# Nanobody mutations at the interface with a Sphingomonas Sel1 repeat protein

The target is a Sel1 repeat family protein from an unclassified Sphingomonas.

Target sequence, possibly a single domain: MHSGDEGLRWLDLGIRYSSGTDDTRIDLVEAHKWFNLAAMSGLDTAQEWRSEIATDMTARQIAQAQKAARAFVAMGARVN

Starting nanobody (VHH), numbered sequentially: EVQLVESGGGLVQPGGSLRLSCAASGYTFSISLMGWYRQAPGKGREFVAAISRRGTKSYADSVKGRFTISRDNSKNTVYLQMNSLRAEDTAVYYCAARLSSDTGERYWGQGTQVTVSS

Predicted structure:
């Protein structure tokens, strides 16, 4: 079960990976994955951010991110 | 190269407001995302707000409802309107930009100090 706080935390992770920090290098594959997950929790802003960063990604990178998001969901979905 | 210059910081009482500005210059055509980060003494730099090329906005949970990020369509300038300021908002605020062609690199401004104290 995902709480509403998890979706917001996933959105924050997506932003962190798409913009970077001193401790986190930019990684658009990770960003896209986390935006996918946040969008599944109902956050429309995450869908918008996912679309924005996709313009800077290759098709292979997008496929990698989608696969990672599906794997994450599959693990959580088995609990339910 | 891209240069980022922040302004608008200062000393303000709790409950007060400040407006930060970040002007981008140089090779700004390729900027895909601009944002604000802050660093309090002894802490790491944390995300505050971001705005995309097309105007999509996002905020850290701790500032939602109090801070508003915006951009000037004509000037490559991003603003942070900070309302209802609290002591916990005290930090150096940094503007940051990510380029579309340099996905592994981010540009930072020099920082501007915001101090919320009575």
């Amino acid at each position: 079960m995902h709480s509403g706080d998890e979706g917001l935390r996933w959105l924050d992770l997506g932003i962190r990976y798409s913009s970077g920090t001193d401790d986190t290098r930019i990684d658009l594959v990770e960003a896209h994955k986390w935006f996918n997950l946040a969008a599944m929790s109902g956050l429309d802003t995450a869908q918008e951010w996912r679309s924005e960063i996709a313009t800077d990604m290759t098709a292979r990178q997008i496929a990698q991110a989608q696969k990672a998001a599906r794997a994450f969901v599959a693990m959580g979905a088995r609990v339910n | 190269e891209v240069q980022l210059v922040e302004s608008g910081g200062g000393l303000v009482q709790p409950g007060g407001s400040l407006r930060l500005s970040c002007a981008a210059s140089g090779y700004t055509f390729s900027i895909s995302l601009m944002g604000w980060y802050r660093q309090a003494p002894g802490k790491g730099r944390e995300f505050v707000a971001a705005i995309s090329r097309r105007g999509t906005k996002s905020y850290a949970d701790s500032v939602k409802g109090r801070f508003t990020i915006s951009r000037d369509n004509s000037k490559n300038t991003v603003y942070l309107q900070m309302n209802s300021l609290r002591a916990e908002d005290t930090a150096v605020y940094y503007c940051a930009a990510r380029l579309s062609s340099d996905t592994g690199e981010r540009y930072w401004g020099q920082g501007t100090q915001v101090t919320v104290s009575s």

All structures and binding effects described here come from computational models of the complex, not from measurement.

## The loops around target E52 and D56

Round 1 applies S32Q/G104N to the starting nanobody, the first parent. S32 in CDR1 grazes target D56, and G104 in CDR3 grazes target I26. Computed binding is essentially unchanged. Q32 rests against D56 and N104 lightly meets target R25 and I26, while binder R53 loses its salt bridge to D56. The gain and loss may offset each other, and neither mutation is kept.

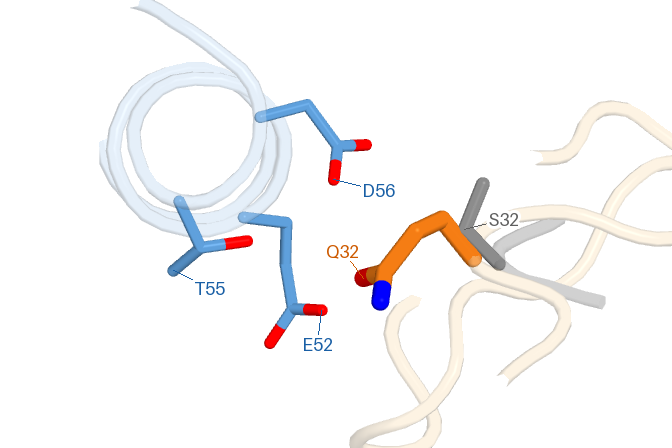
S32Q near target E52, T55 and D56, with the old side chain in gray, the new one in orange and target residues in blue. In every panel, a dashed line is a polar contact in that particular model; the text follows the consensus of the predictions, so the two can differ.

Round 2 makes S101G at a CDR3 serine with no steady target contact. The modelled interface neither improves nor deteriorates, and the parent stays. G101 only brushes target D56, suggesting that the serine side chain contributes little.

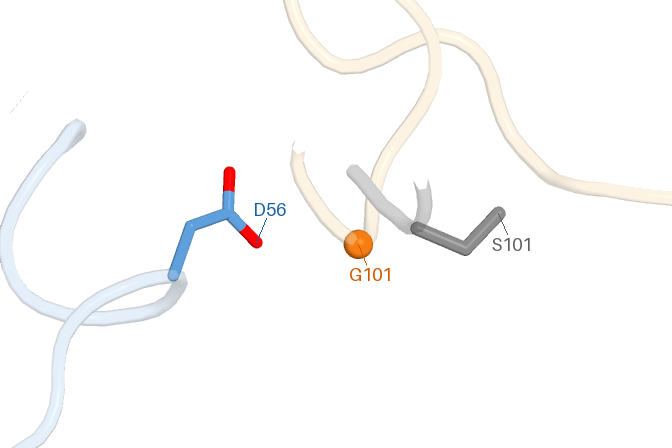
S101G beside target D56.

Round 3 reverses a CDR2 charge with R54E. R54 hydrogen-bonds to target S51 and lies against target E52, forming a salt bridge with it. The mutation is predicted to impair binding and is dropped. The variant cannot be placed reliably on the target, so its contacts are unknown, but repulsion between the new glutamate and E52 is a likely cause.

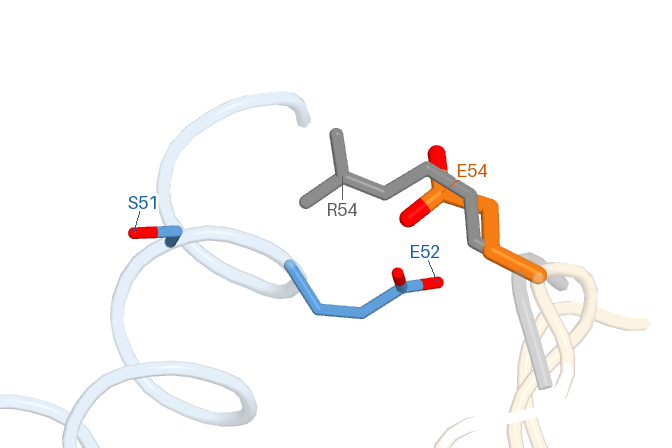
R54E with target S51 and E52.

Round 4 combines R53G/R106E. In CDR2, R53 hydrogen-bonds to target T55 and forms a salt bridge with target D56. In CDR3, R106 lies along target S19, G20 and T21, bonding to the backbone of the first two. Computed binding goes down, and both arginines stay. No dependable pose emerges. Either mutation could remove useful polar contacts, and this round does not separate them.

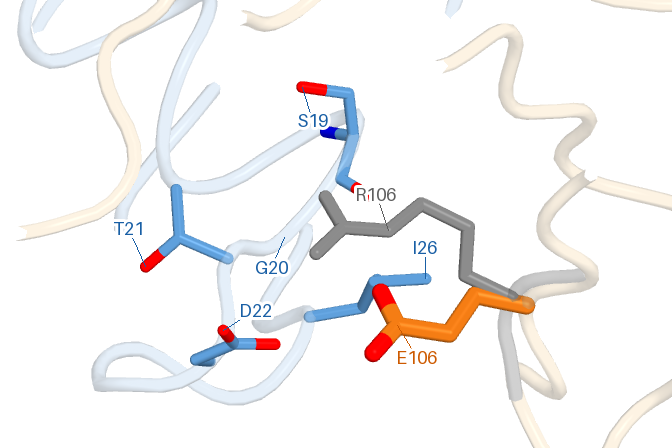
R106E laid onto the parent's pose, with target S19, G20, T21, D22 and I26.

## CDR2 beside target W49 and I15

Round 5 tests T56A at a CDR2 threonine that rests on target E48 and W49. The variant is predicted to bind about as well as the parent and is not adopted. Alanine reaches the same residues, so the threonine hydroxyl appears dispensable.

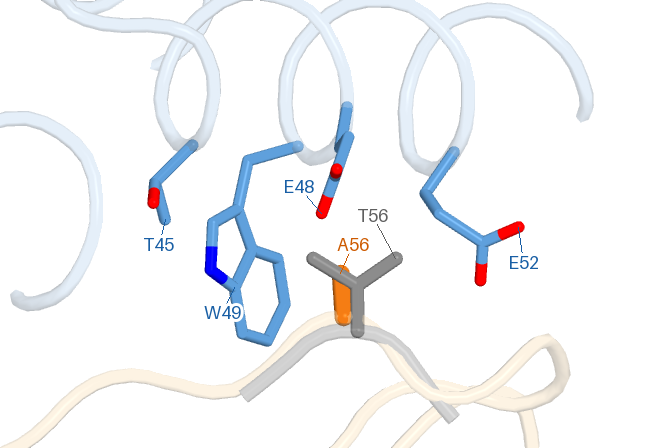
T56A among target T45, E48, W49 and E52.

Round 6 introduces S58Y, also in CDR2, where the serine contacts target I15 and W49. The modelled interface improves greatly, and this variant becomes the parent. Y58 keeps both contacts, extends to target L11 and D12, and hydrogen-bonds to D12. Its ring probably covers hydrophobic helix surface beyond the reach of serine, with the hydroxyl meeting the acid. The gain comes despite binder A50 losing contact with W49 and binder T56 with target E48.

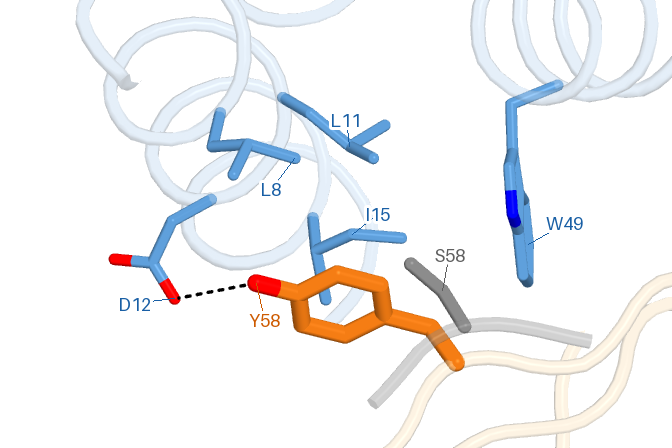
S58Y with target L8, L11, D12, I15 and W49.

## CDR3 and CDR2 across the target's loops and helices

Round 7 makes R98Y in CDR3. R98 hydrogen-bonds to the backbone of target S18, leans on target I26 and L28, and forms a salt bridge with target D56. The variant is predicted to bind far more weakly and is discarded. Its placement is uncertain, but tyrosine lacks the charge to pair with D56 and probably cannot link these sites as the long, flexible arginine does.

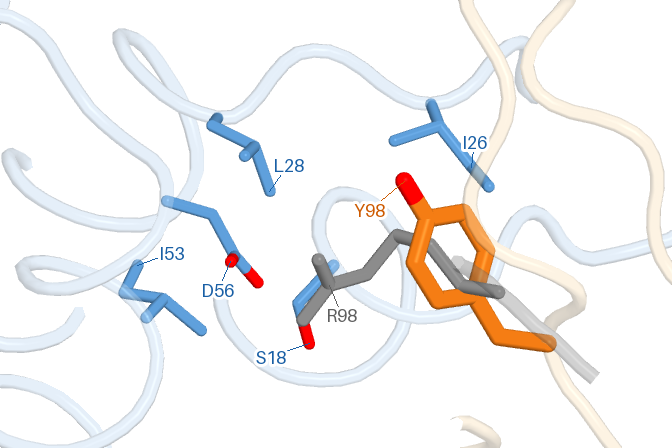
R98Y among target S18, I26, L28, I53 and D56.

Round 8 pairs D102K/R106Y in CDR3. D102 has only glancing contact with target D56 and T58. R106 bonds to the target backbone at S19, G20 and T21 and lies against G20, T21 and I26. Computed binding falls steeply, leaving the parent in place. The model finds no convincing arrangement for the complex. Loss of the arginine's backbone bonds is a plausible cause, although D102K may contribute.

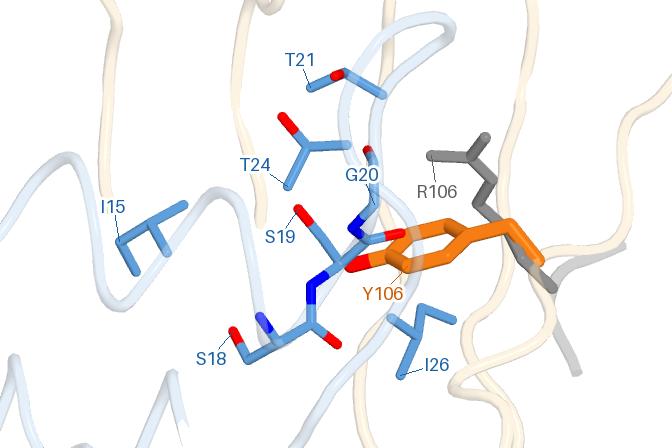
R106Y laid onto the parent's pose, near target S18, S19, G20, T21 and I26.

Round 9 enlarges adjacent CDR2 residues with I51F/S52W. I51 skims target W49, and S52 sits against target W49 and E52. The pair is predicted to impair binding severely and is rejected. No trustworthy pose is available. Tryptophan may be too large for the space between CDR2 and the target helix, or phenylalanine may disturb the nanobody's own packing.

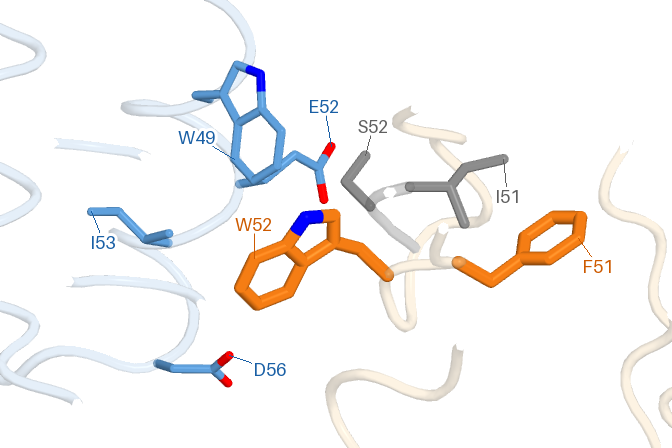
I51F/S52W with target W49, E52, I53 and D56.

Round 10 tries G104A at the CDR3 glycine that grazes target I26. Computed binding holds level, and the glycine stays. Alanine makes the same marginal contact, while binder R106 loses its bond to the backbone of target T21. Together with round 1, this suggests that position 104 is tolerant and peripheral.

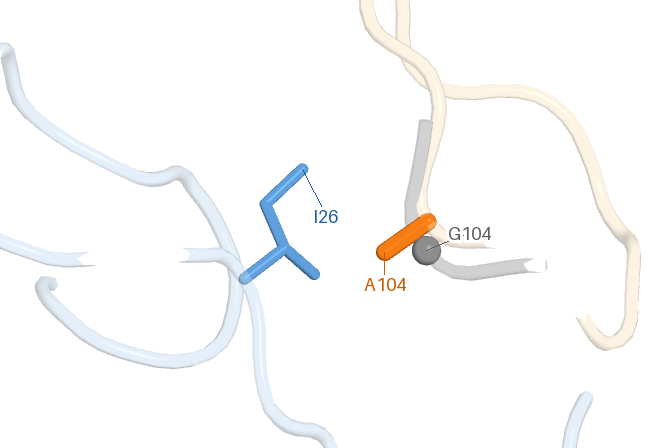
G104A beside target I26.

Round 11 makes R106E alone, replacing the arginine that bonds to the target backbone from S19 to T21 and contacts target I26. The modelled interface deteriorates sharply, so R106 is retained. Although the variant has no reliable pose, the loss here belongs to a single mutation. Arginine can donate hydrogen bonds to backbone carbonyls, whereas glutamate cannot and may also be repelled by nearby target D22.

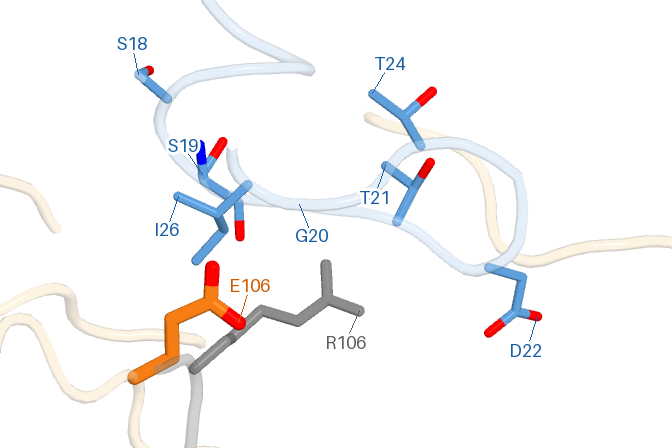
R106E with target S18 through D22, T24 and I26.

## CDR2 along the target helices

Round 12 tests Y58E at the tyrosine that covers target L11, D12, I15 and W49 and hydrogen-bonds to D12. Predicted binding is much weaker, and the tyrosine stays. The complex cannot be modelled with confidence. Glutamate would remove the ring from a largely hydrophobic patch and bring a negative charge near D12, both probably unfavorable.

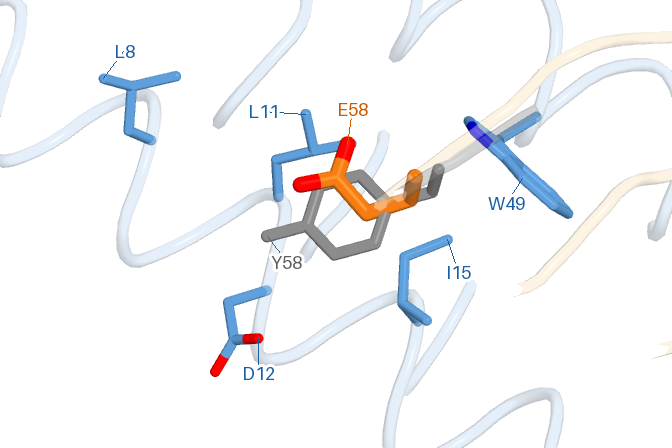
Y58E with target L8, L11, D12, I15 and W49.

Round 13 introduces T56L, where the threonine now contacts only target W49. The mutation is predicted to improve binding and joins S58Y in the parent. L56 spans target E48, W49 and E52, and the longer nonpolar side chain likely fills the space along this helix more fully. Elsewhere, binder Y37 settles against target G20, and binder R45 and R53 gain hydrogen bonds from their backbones to target D22 and E52, respectively.

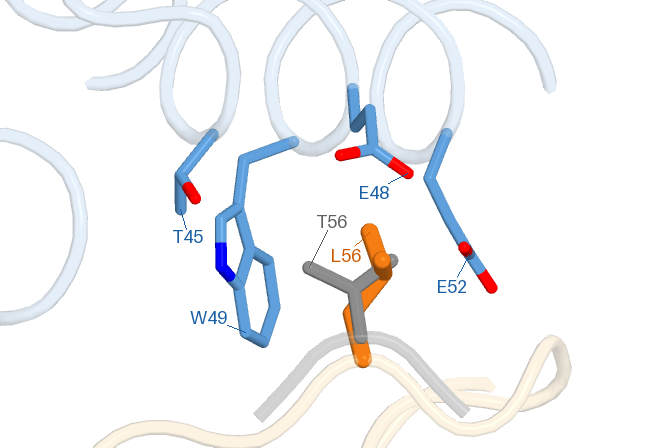
T56L among target T45, E48, W49 and E52.

Round 14 makes L56F, exchanging the leucine on target E48, W49 and E52 for an aromatic residue. Computed binding drops by a large margin, and leucine is kept. F56 touches the same residues, so the contacts do not explain the result. The larger, rigid ring may fit the surface poorly.

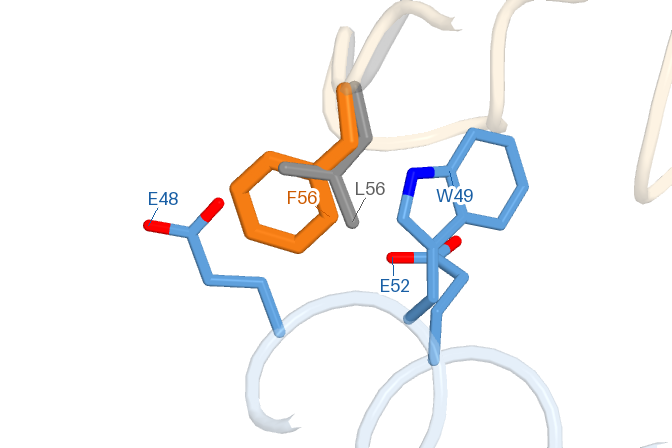
L56F against target E48, W49 and E52.

Round 15 removes a side chain with S52G. In this parent, S52 rests on target W49 and E52 and hydrogen-bonds to E52. The modelled interface deteriorates, and the mutation is dropped. G52 hardly reaches either residue, while target E52 also loses its bond to the backbone of binder R54 and its contact with binder L56. Serine seems to help hold the surrounding loop against the helix.

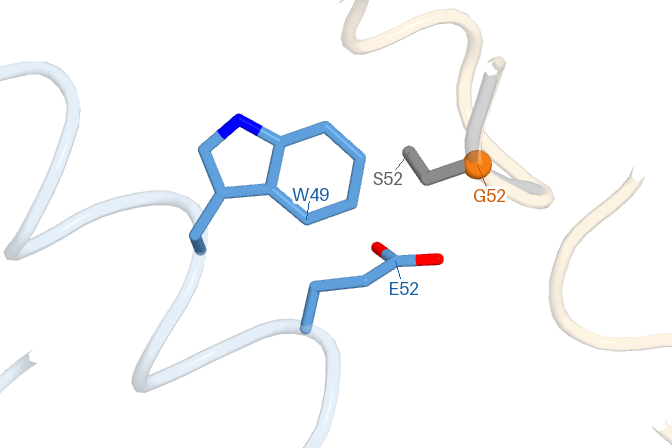
S52G with target W49 and E52.

Round 16 restores the starting residue with Y58S. Here Y58 contacts target L11 and I15 and hydrogen-bonds to target D12. The revertant is predicted to bind far more weakly and is set aside. Serine touches target I15 and W49 but reaches neither L11 nor D12, supporting the inference from round 6 that the tyrosine's reach matters.

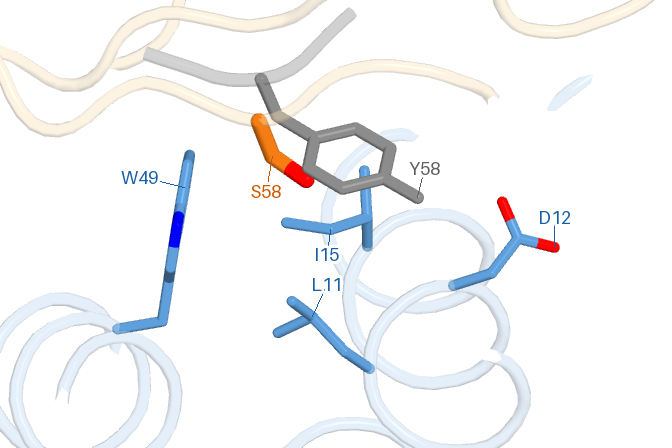
Y58S with target L11, D12, I15 and W49.

## The three CDRs and the target from E48 to Q61

Round 17 combines L56S/T103V. L56 lies across target E48, W49 and E52, and T103 in CDR3 brushes target Q61. Computed binding goes down, and the parent stands. S56 hydrogen-bonds to E48 and still meets W49 but not E52, while V103 has no steady contact. Binder R54 and S100 gain hydrogen bonds to target S51 and D56, respectively. The added bonds may not repay the loss of leucine's nonpolar surface, though T103V could share responsibility.

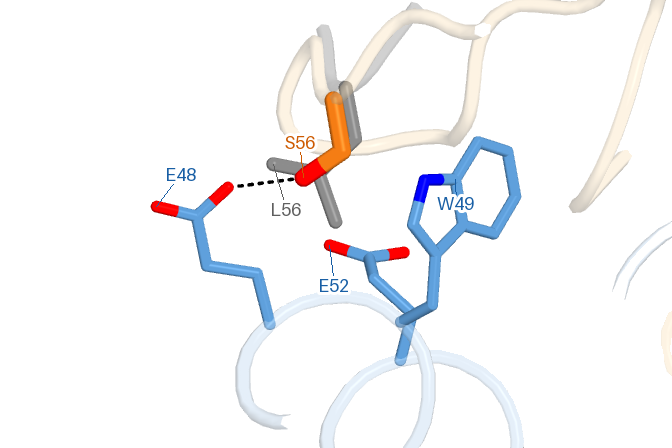
L56S against target E48, W49 and E52.

Round 18 applies K57I/D102P. K57 in CDR2 only skims target W49, and D102 has no stable target contact in this parent. The variant is predicted to bind more tightly and becomes the parent. I57 remains marginal, whereas P102 rests on target T58 and hydrogen-bonds through its backbone to target Q61. Binder S100 gains a bond to target D56. Meanwhile, target E52 loses its salt bridge with binder R54 and its packing with binder S52 and L56. Proline may steady CDR3 in a useful shape, but neither mutation is tested alone.

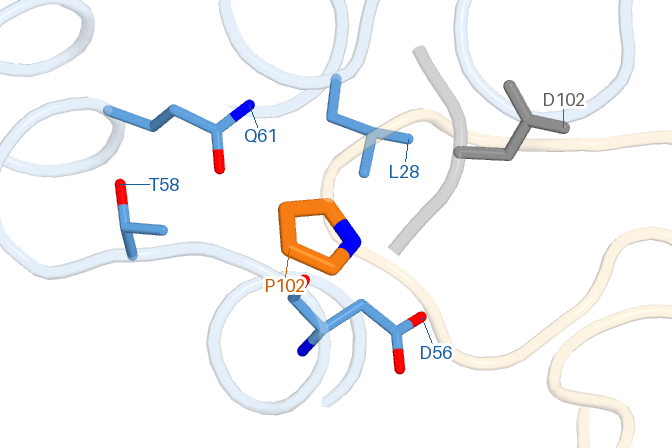
D102P with the earlier binder laid onto the new pose, near target L28, D56, T58 and Q61.

Round 19 tests L33F/R54K. L33 in CDR1 contacts target S19 and W49. R54 hydrogen-bonds to target S51, lies against target E52 and bonds to it through its own backbone. The modelled interface deteriorates greatly, and neither mutation is kept. F33 contacts target S18 and S19 but no longer W49, and K54 keeps the E52 contacts without the S51 bond. Either loss could matter, as could the bulk of the ring.

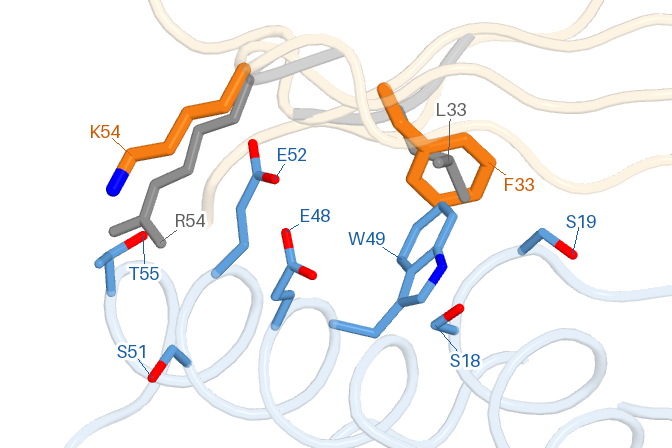
L33F/R54K with target S18, S19, E48, W49, S51, E52 and T55.

## The interface as a whole

The best design is the parent from round 18, carrying T56L/K57I/S58Y/D102P. It is predicted to bind far more tightly than the starting nanobody, and its interface is modelled with confidence.

Final sequence: EVQLVESGGGLVQPGGSLRLSCAASGYTFSISLMGWYRQAPGKGREFVAAISRRGLIYYADSVKGRFTISRDNSKNTVYLQMNSLRAEDTAVYYCAARLSSPTGERYWGQGTQVTVSS

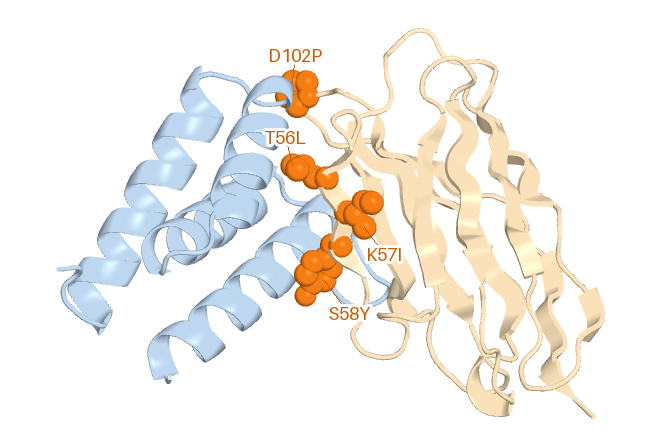
The final complex, with the target in pale blue, the binder in pale orange and side chains that differ from the start as orange spheres.

In CDR2, the predictions most clearly favor tyrosine at position 58, where it covers target L11 and I15 and bonds to D12. Along the target helix bearing E48, W49 and E52, they favor a medium aliphatic side chain at binder position 56, with leucine the best of those tried. They also favor a small hydrogen-bonding residue at 52 and arginine over glutamate at 54, although the R54 salt bridge appears dispensable.

In CDR3, the predictions favor arginines at 98 and 106, which bond to the target backbone from S18 to G20, with R98 also pairing with target D56. Binder P102 and I57 are supported only as a pair. Binder L33 and the unvaried framework residues Y37, R45 and F47 add contacts around target I15, S19 to D22 and W49, but their individual value is untested.

The models disfavor glutamate at binder positions 54, 58 and 106, all near acidic target residues. They also disfavor phenylalanine at 56, tyrosine at 98, glycine at 52 and serine at 58. The substitutions tried at 32, 101 and 104 leave computed binding about where it is.